Mutating an antibody Fv against a release factor glutamine methyltransferase N-terminal domain

The target was the release factor glutamine methyltransferase N-terminal domain-containing protein from a Verrucomicrobiota bacterium: MTMTVLEVLQATTAYFNKRNIENPRLNAEHLLAHVLDQRRIELYLEFERKLSETELAPLRDLVKRRGGSAAGNGRTRRVLEI

The starting Fv, numbered sequentially along each of its heavy and light chains, was: VH: DVQLQESGPSLVKPSQTLSLTCSVTGDSIRIRFWSWIRKFPGNRLEYMGYVNTDGIAHYNPSLKSRISITRDTSKNQYYLDLNSVTTEDTATYYCANRRGVYWGQGTLVTVSA VL: DIVLTQSPATLSVTPGNSVSLSCRASQSVGKSLHWYQQKSHESPRLLIKAASSLASGIPSRFSGSGSGTDFTLSINSVETEDFGMYFCQQSYEDPITFGGGTKLEIK

Structure prediction before any mutation:
């Protein structure tokens, strides 16, 4: 199942919200923009763009780290695989 | 200042492997996705593939299993290997970051007997 | 594969006039359409990202518009340094593909 930019942002935001990360949507946007080497405005313009597994894999590691050290191996992947 | 420079042979014989190096200065290659693009005679551009920040590559299916893109973070370099070349692989080869902001100068590779 | 068709193939313009270059995609690419300039013996130069986002360092006389299948690059008051090739590129779906280019030349 291929996720779009918007779907990844929504899933990451939900994960951060459950982990009590402050400003969960803004944090998700900064992280994805960093991973994709894009400006945030470019993300908004490209909400419908499909992200490949090669693009998504590095994001999972960063999402896990920002969600906290207790996020453990593999749980970030399950959140994004919904 | 991020700078990219391609290096490698300018002439390769058919059936051999074309091997190129992109040397990057001014930034660590670990933090970006890095690409190879080629321009054929007649101004046709082809996106060959890229390597992500984990070192995992993604390739244009048109190159099937002939292509390999790898990197060496200790040398701040990434590489293109294209196996079993033919004269149809004659092109100017560019390295670039995936976003397309930084480009090397390009290197012409001729495949000829 | 998504095919990008650029028109016209060649566009002749007198400096100071404005032009529009067209890129049409064989299926919707949303706004994942980018524009490059390439002058003779130079590397491609990113002009517009995501249909309309001007790249850093690019003069404001360049602008982009469109979504879905029809995209336009506009150059207001063309300058002599603007002559060369212009390519569109989509990143919506693998494989990433380029258009065939438009040559902008002096009239």
């Amino acid at each position: 199942m291929t996720m779009t930019v918007l779907e990844v942002l929504q899933a990451t935001t939900a994960y951060f919200n459950k982990r009590n990360i402050e400003n969960p949507r803004l944090n998700a946007e900064h992280l994805l923009a960093h991973v994709l080497d894009q400006r945030r405005i470019e993300l908004y313009l490209e909400f419908e763009r499909k992200l490949s597994e090669t693009e998504l894999a590095p994001l999972r590691d960063l999402v896990k780290r920002r969600g906290g050290s207790a996020a453990g191996n593999g749980r970030t992947r399950r959140v994004l695989e919904i | 200042d991020v700078q990219l420079q391609e290096s490698g042979p300018s002439l390769v014989k058919p059936s051999q492997t074309l091997s190129l190096t992109c040397s990057v200065t001014g930034d660590s290659i670990r933090i970006r996705f890095w690409s190879w693009i080629r321009k054929f005679p007649g101004n046709r551009l082809e996106y060959m593939g890229y390597v992500n920040t984990d070192g995992i590559a993604h390739y244009n299916p048109s190159l099937k299993s002939r292509i390999s893109i790898t990197r060496d973070t200790s040398k701040n370099q990434y590489y293109l290997d294209l196996n079993s070349v033919t004269t149809e692989d004659t092109a100017t080869y560019y390295c670039a970051n995936r976003r397309g902001v930084y480009w090397g100068q390009g290197t012409l590779v001729t495949v000829s007997a | 594969d998504i095919v990008l068709t650029q028109s016209p193939a060649t566009l002749s313009v007198t400096p100071g006039n404005s032009v529009s270059l067209s890129c049409r995609a064989s299926q919707s690419v949303g706004k994942s359409l980018h524009w490059y300039q390439q002058k003779s013996h130079e590397s491609p130069r990113l002009l517009i990202k995501a249909a309309s986002s001007l790249a850093s360092g690019i003069p404001s006389r360049f602008s982009g518009s469109g979504s879905g299948t029809d995209f336009t690059l506009s150059i207001n008051s063309v300058e002599t340094e603007d002559f060369g090739m212009y390519f569109c590129q989509q990143s919506y779906e693998d494989p990433i593909t380029f258009g065939g280019g438009t040559k902008l030349e002096i009239k």

Every structure and binding outcome here came from prediction, and nothing was measured.

1. Heavy Arg99, in CDR-H3, was mutated to Lys. The arginine had formed a salt bridge with target Glu42 and packed against target Asp37, hydrogen bonding to its backbone. The variant underperformed the starting design in silico, so the start remained the current lead. Lysine kept those interactions, but other contacts faded, including heavy Asn97's hydrogen bond to Asp37. Positive charge alone was apparently not enough.

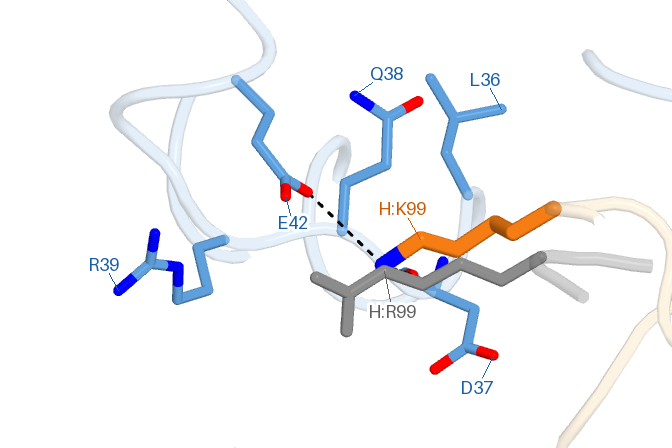
Heavy Arg99 to Lys near target Asp37 and Glu42, with the old side chain gray, the new one orange and target residues blue. In every panel, a dashed line is a polar contact in that particular model; some don't hold up in repeat predictions, and the text doesn't count them.

2. Heavy Asn97, which hydrogen bonded to target Asp37 from CDR-H3, became Glu. This variant was expected to be a weaker binder and was dropped. The mutation replaced a hydrogen bond with a probably repulsive pairing of acids, and heavy Arg99 shifted its salt bridge from target Glu42 to Asp37.

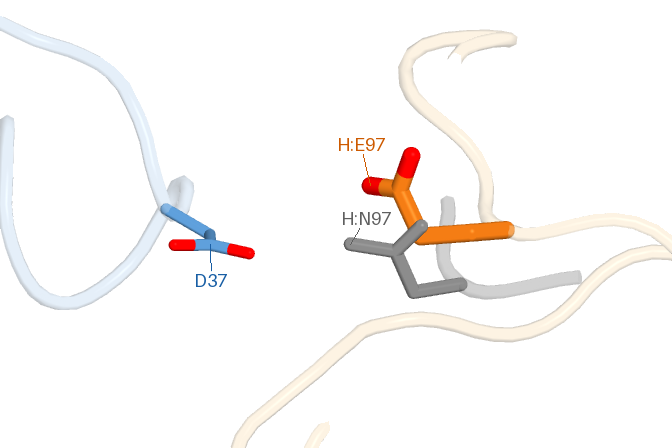
Heavy Asn97 to Glu beside target Asp37.

3. Light Tyr92 to Phe altered a CDR-L3 ring that lay against target Arg49 and Lys50. Predicted binding was essentially unchanged, and the current lead stayed. Phenylalanine packed against target Glu48 and Arg49, suggesting that the ring could do without its hydroxyl in this design.

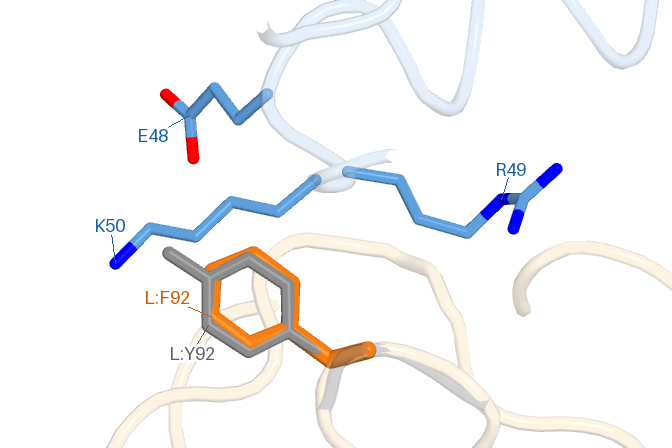
Light Tyr92 to Phe with target Glu48, Arg49 and Lys50.

4. Light Gly30, in CDR-L1, only grazed target Glu48 and was changed to Asp. The variant underperformed badly in silico and was discarded. Its complex could not be modelled reliably. An added acid near Glu48, or the loss of glycine's backbone freedom, may have been responsible.

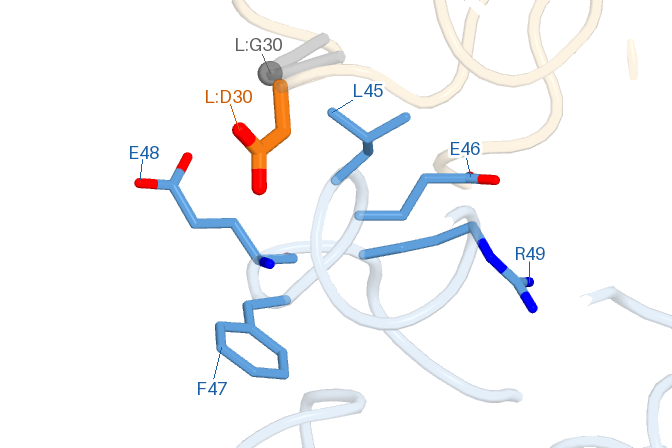
Light Gly30 to Asp, overlaid on the earlier design's pose near target Glu46 and Glu48.

5. Heavy Arg98 to Leu replaced a CDR-H3 residue that packed and formed a salt bridge with target Glu55, while sitting close to the like charge of target Arg49. The result was expected to be a much weaker binder and was not kept. No dependable binding position emerged. Leucine cannot pair with an acid, and the salt bridge probably mattered more than any relief from repulsion.

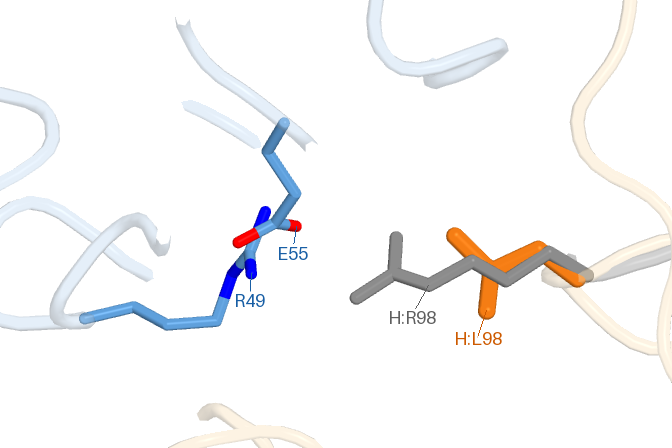
Heavy Arg98 to Leu, overlaid on the earlier design's pose with target Arg49 and Glu55.

6. In CDR-L2, light Ser53, which hydrogen bonded to target Arg39, was mutated to Thr. The variant outperformed the start in silico and became the current lead. Threonine lost that bond and only brushed target Leu45. Elsewhere, light Glu93 gained packing against target Lys50, while heavy Asn97 lost its bond to target Asp37. The interface seemed to resettle, but these contacts did not clearly explain the gain.

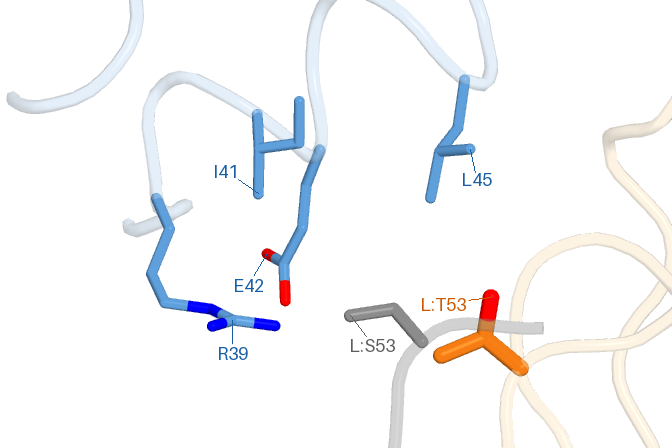
Light Ser53 to Thr near target Arg39 and Leu45.

7. Heavy Thr53, a CDR-H2 residue in glancing contact with target Pro58, became Asn. Expected to be a far weaker binder than the current lead, the variant was set aside. Its placement on the target was uncertain. So slight a contact did not explain the loss, though threonine may have supported the loop's shape.

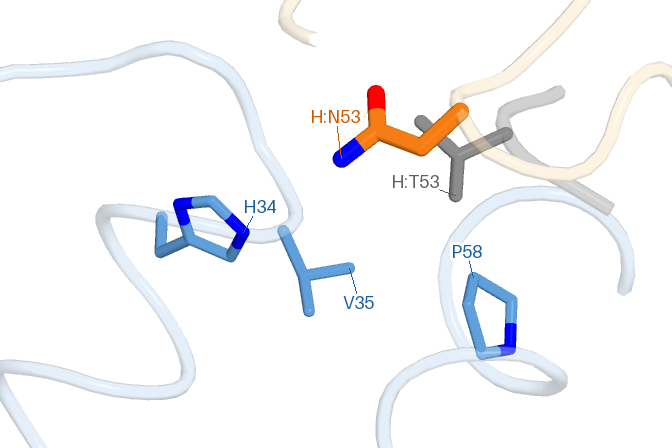
Heavy Thr53 to Asn near target Val35 and Pro58.

8. Heavy Arg99 to Lys was tried on the current lead, where the arginine packed against target Asp37 and Gln38 and paired with target Glu42. It underperformed in silico, and arginine stayed. Lysine kept the salt bridge and hydrogen bonded to the Asp37 backbone, but did not pack against Gln38. Arginine's broad, flat tip may have suited this loop better.

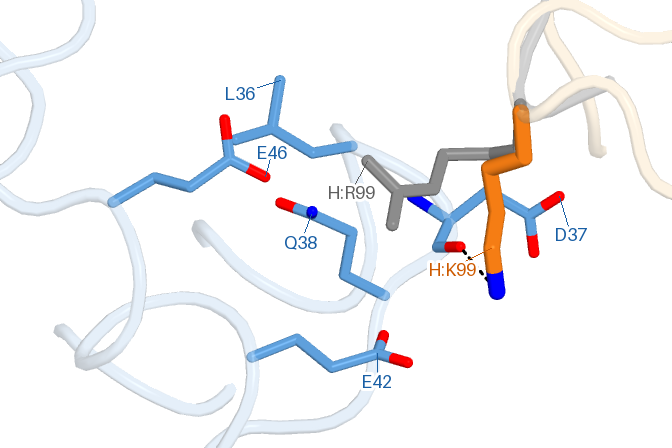
Heavy Arg99 to Lys with target Asp37, Gln38 and Glu42.

9. Heavy Arg99 to Ser shortened the same side chain, which spanned target Asp37, Gln38 and Glu42. A much weaker binder was predicted, and the mutation was dropped. Serine made only faint contact with Asp37. Losing both reach and charge probably outweighed the packing gained by light Ser32 and Lys49.

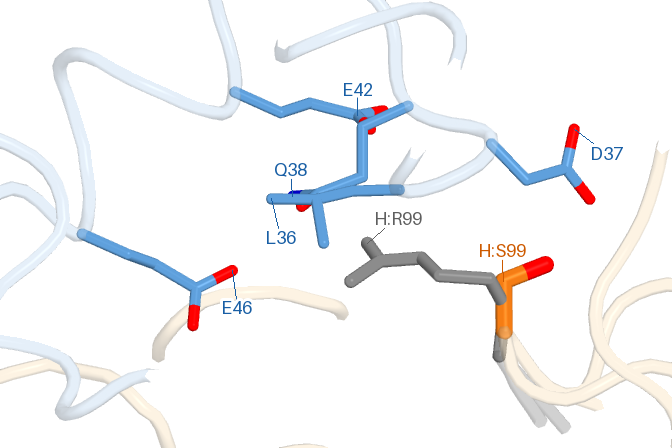
Heavy Arg99 to Ser with target Asp37, Gln38 and Glu42.

10. Light His34, in CDR-L1, scarcely reached target Glu46 and was mutated to Tyr. The variant was expected to be a stronger binder and became the current lead, carrying light Thr53 with it. Tyrosine both packed against Glu46 and hydrogen bonded to it. The longer side chain likely closed a gap, bringing a hydroxyl within reach of the carboxylate.

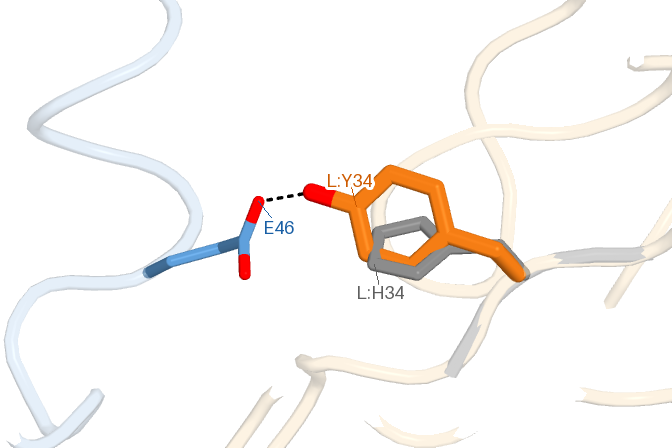
Light His34 to Tyr beside target Glu46.

11. Heavy Arg99 to Ser was repeated on this new lead, in which the arginine hydrogen bonded to target Gln38 in addition to its packing and its salt bridge with target Glu42. The variant underperformed in silico and was not retained. Serine held no stable contact with the target, again suggesting a need for length and charge.

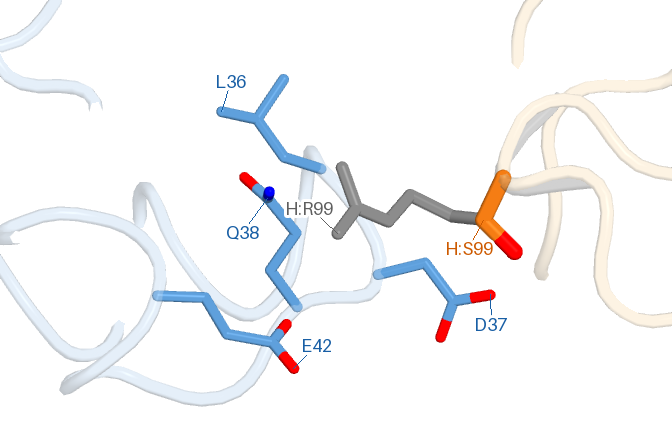
Heavy Arg99 to Ser near target Asp37, Gln38 and Glu42.

12. Heavy Asp54, resting against target Pro58 from CDR-H2, was changed to Ile. The variant performed about as well as the current lead in silico and did not replace it. Isoleucine packed against target Ala57 as well as Pro58. A hydrophobic side chain was chemically suited to these helix residues, yet the extra contact brought no evident benefit.

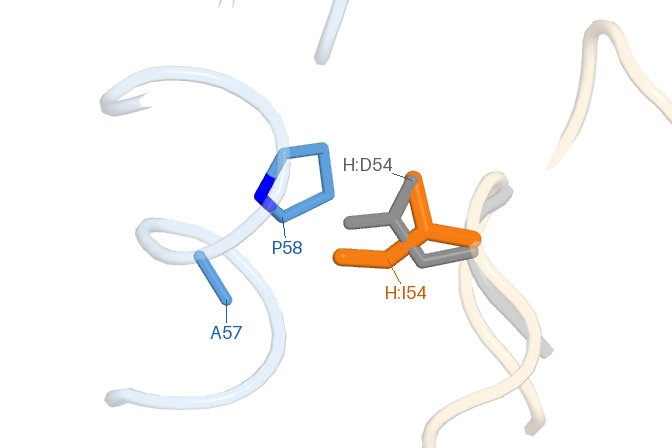
Heavy Asp54 to Ile with target Ala57 and Pro58.

13. Light Asp94 to Gln changed a CDR-L3 residue that hydrogen bonded to target Ser52 but lay near the like charge of target Glu55. This variant was expected to be a far weaker binder, so aspartate stayed. Glutamine hardly contacted Ser52. The short acid's hydrogen bond was apparently worth more than the removal of a possible repulsion.

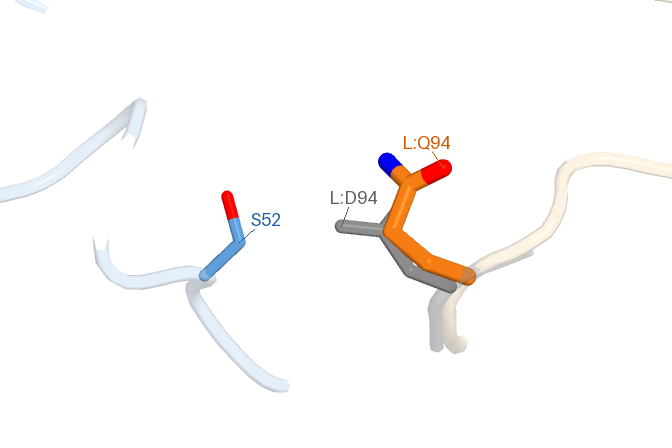
Light Asp94 to Gln beside target Ser52.

14. Heavy Asn52, in CDR-H2, hydrogen bonded to the backbone of target Thr54 and packed against Thr54 and Pro58. It was mutated to Tyr. In silico, the variant underperformed by a wide margin and was discarded. Tyrosine kept only the Pro58 contact, while heavy Phe33 and Asp54 lost Pro58 and heavy His58 lost Thr54. The bulky ring probably displaced its neighbors along this helix.

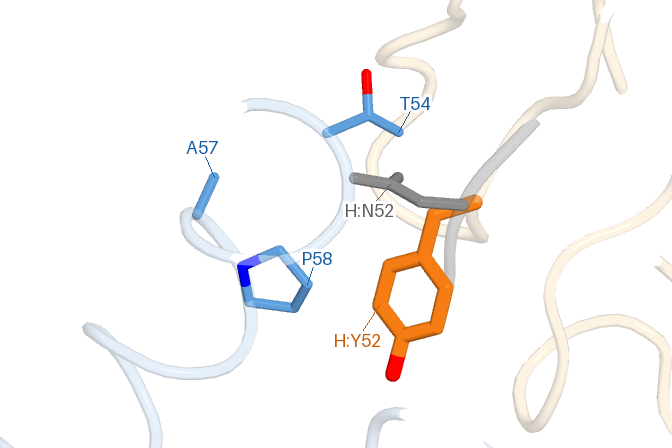
Heavy Asn52 to Tyr with target Thr54, Ala57 and Pro58.

15. Heavy Arg99 to Gln put a neutral amide at the position contacting target Asp37, Gln38 and Glu42. The variant was expected to be a weaker binder, leaving the current lead in place. Glutamine packed only against Asp37. Taken with lysine and serine, this suggested that the site favored arginine's combination of charge, reach and shape.

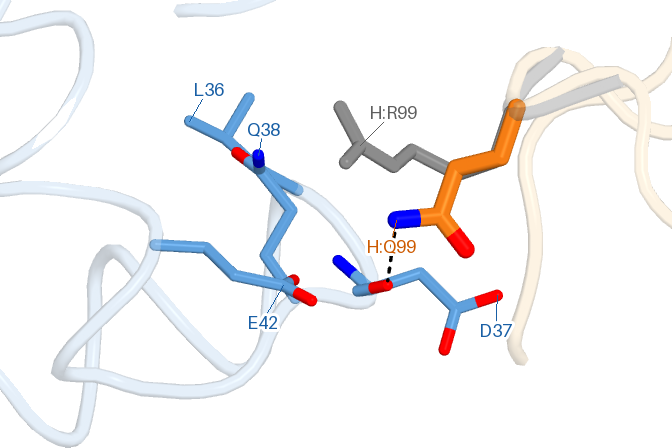
Heavy Arg99 to Gln with target Asp37, Gln38 and Glu42.

16. Heavy Tyr50, which hydrogen bonded to target Ser52 and packed against target Thr54 from CDR-H2, became Arg. The variant underperformed severely in silico and was dropped. Arginine preserved the hydrogen bond but not the packing. Heavy Asn52 also lost its packing, and heavy Phe33 moved from target Pro58 to Leu36 and Asp37. The aromatic ring had likely helped hold this region in register.

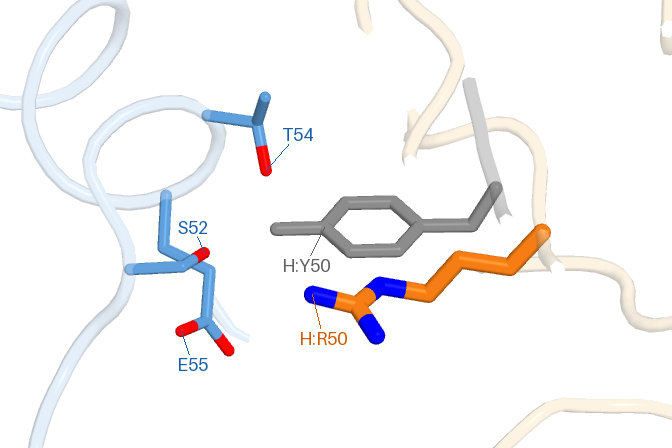
Heavy Tyr50 to Arg with target Ser52, Thr54 and Glu55.

17. Light Ser32, a CDR-L1 hydrogen bond partner of target Glu46, was mutated to Arg. A far weaker binder was expected, and serine was kept. The variant could not be placed on the target with confidence. Although arginine complements an acid, it may have been too large here, or repelled by nearby target Arg49.

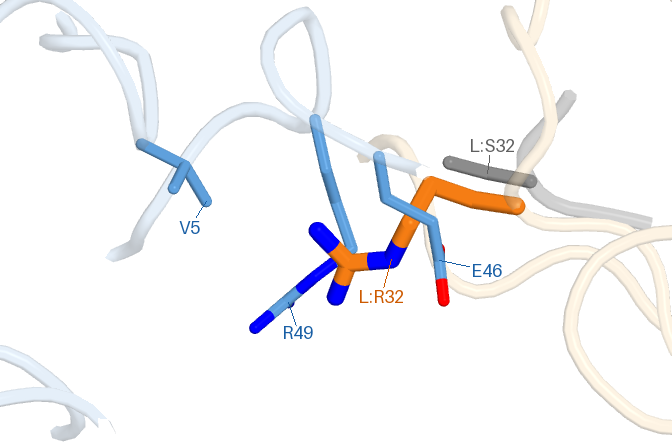
Light Ser32 to Arg, overlaid on the earlier design's pose with target Glu46 and Arg49.

18. Light Tyr92 to Phe was tried on the current lead, where tyrosine packed against target Glu48, Arg49 and Lys50 and shared a backbone hydrogen bond with Lys50. The variant underperformed in silico and was not kept. Phenylalanine preserved all these contacts, so they did not explain the decline. A mutation that had been neutral in the starting design was unfavorable in this one.

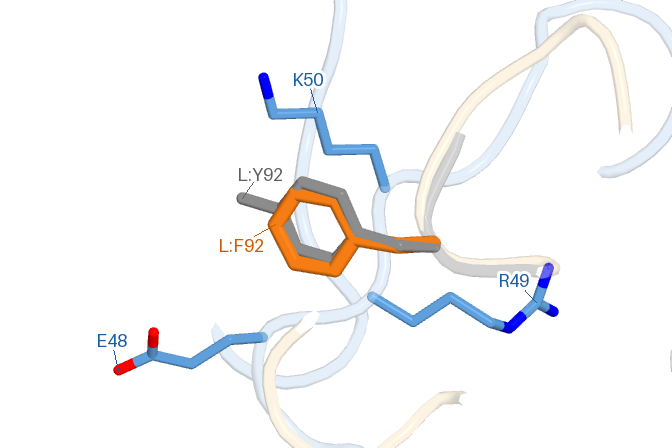
Light Tyr92 to Phe against target Glu48, Arg49 and Lys50.

The best design overall came from variant 10 and combined light Ser53 to Thr with light His34 to Tyr. It had a confidently modelled interface and was expected to be a much stronger binder than the start.

Its sequence was: VH: DVQLQESGPSLVKPSQTLSLTCSVTGDSIRIRFWSWIRKFPGNRLEYMGYVNTDGIAHYNPSLKSRISITRDTSKNQYYLDLNSVTTEDTATYYCANRRGVYWGQGTLVTVSA VL: DIVLTQSPATLSVTPGNSVSLSCRASQSVGKSLYWYQQKSHESPRLLIKAASTLASGIPSRFSGSGSGTDFTLSINSVETEDFGMYFCQQSYEDPITFGGGTKLEIK

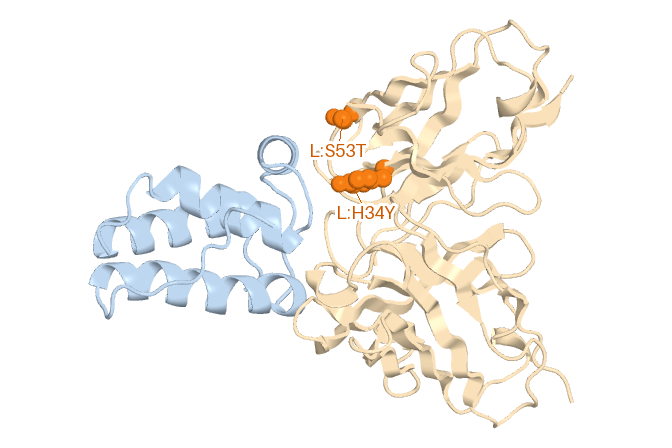
The final complex, with the target pale blue, the binder pale orange and the side chains that differ from the start as orange spheres.

Against this target, the predictions favored meeting exposed acids with well-fitted partners. Arginine at heavy 99 served target Glu42 and the Asp37–Gln38 loop, and arginine at heavy 98 served target Glu55. Target Glu46 was best met by hydroxyls, from a small serine at light 32 and a longer tyrosine at light 34. Around target Ser52, Thr54 and Pro58, the favored residues were aspartate at light 94, an aromatic tyrosine at heavy 50 and a compact asparagine at heavy 52. Tyrosine at light 92 covered the target's Glu48–Lys50 loop. Threonine was preferred at light 53 and heavy 53 for reasons that remained unclear, while heavy 54 tolerated a hydrophobic replacement.

The predictions disfavored adding acids near the target's own, as at heavy 97 and light 30, enlarging light 32 or heavy 52, and giving up a salt bridge or hydrogen bond at heavy 98 or light 94 in exchange for removing a nearby like charge.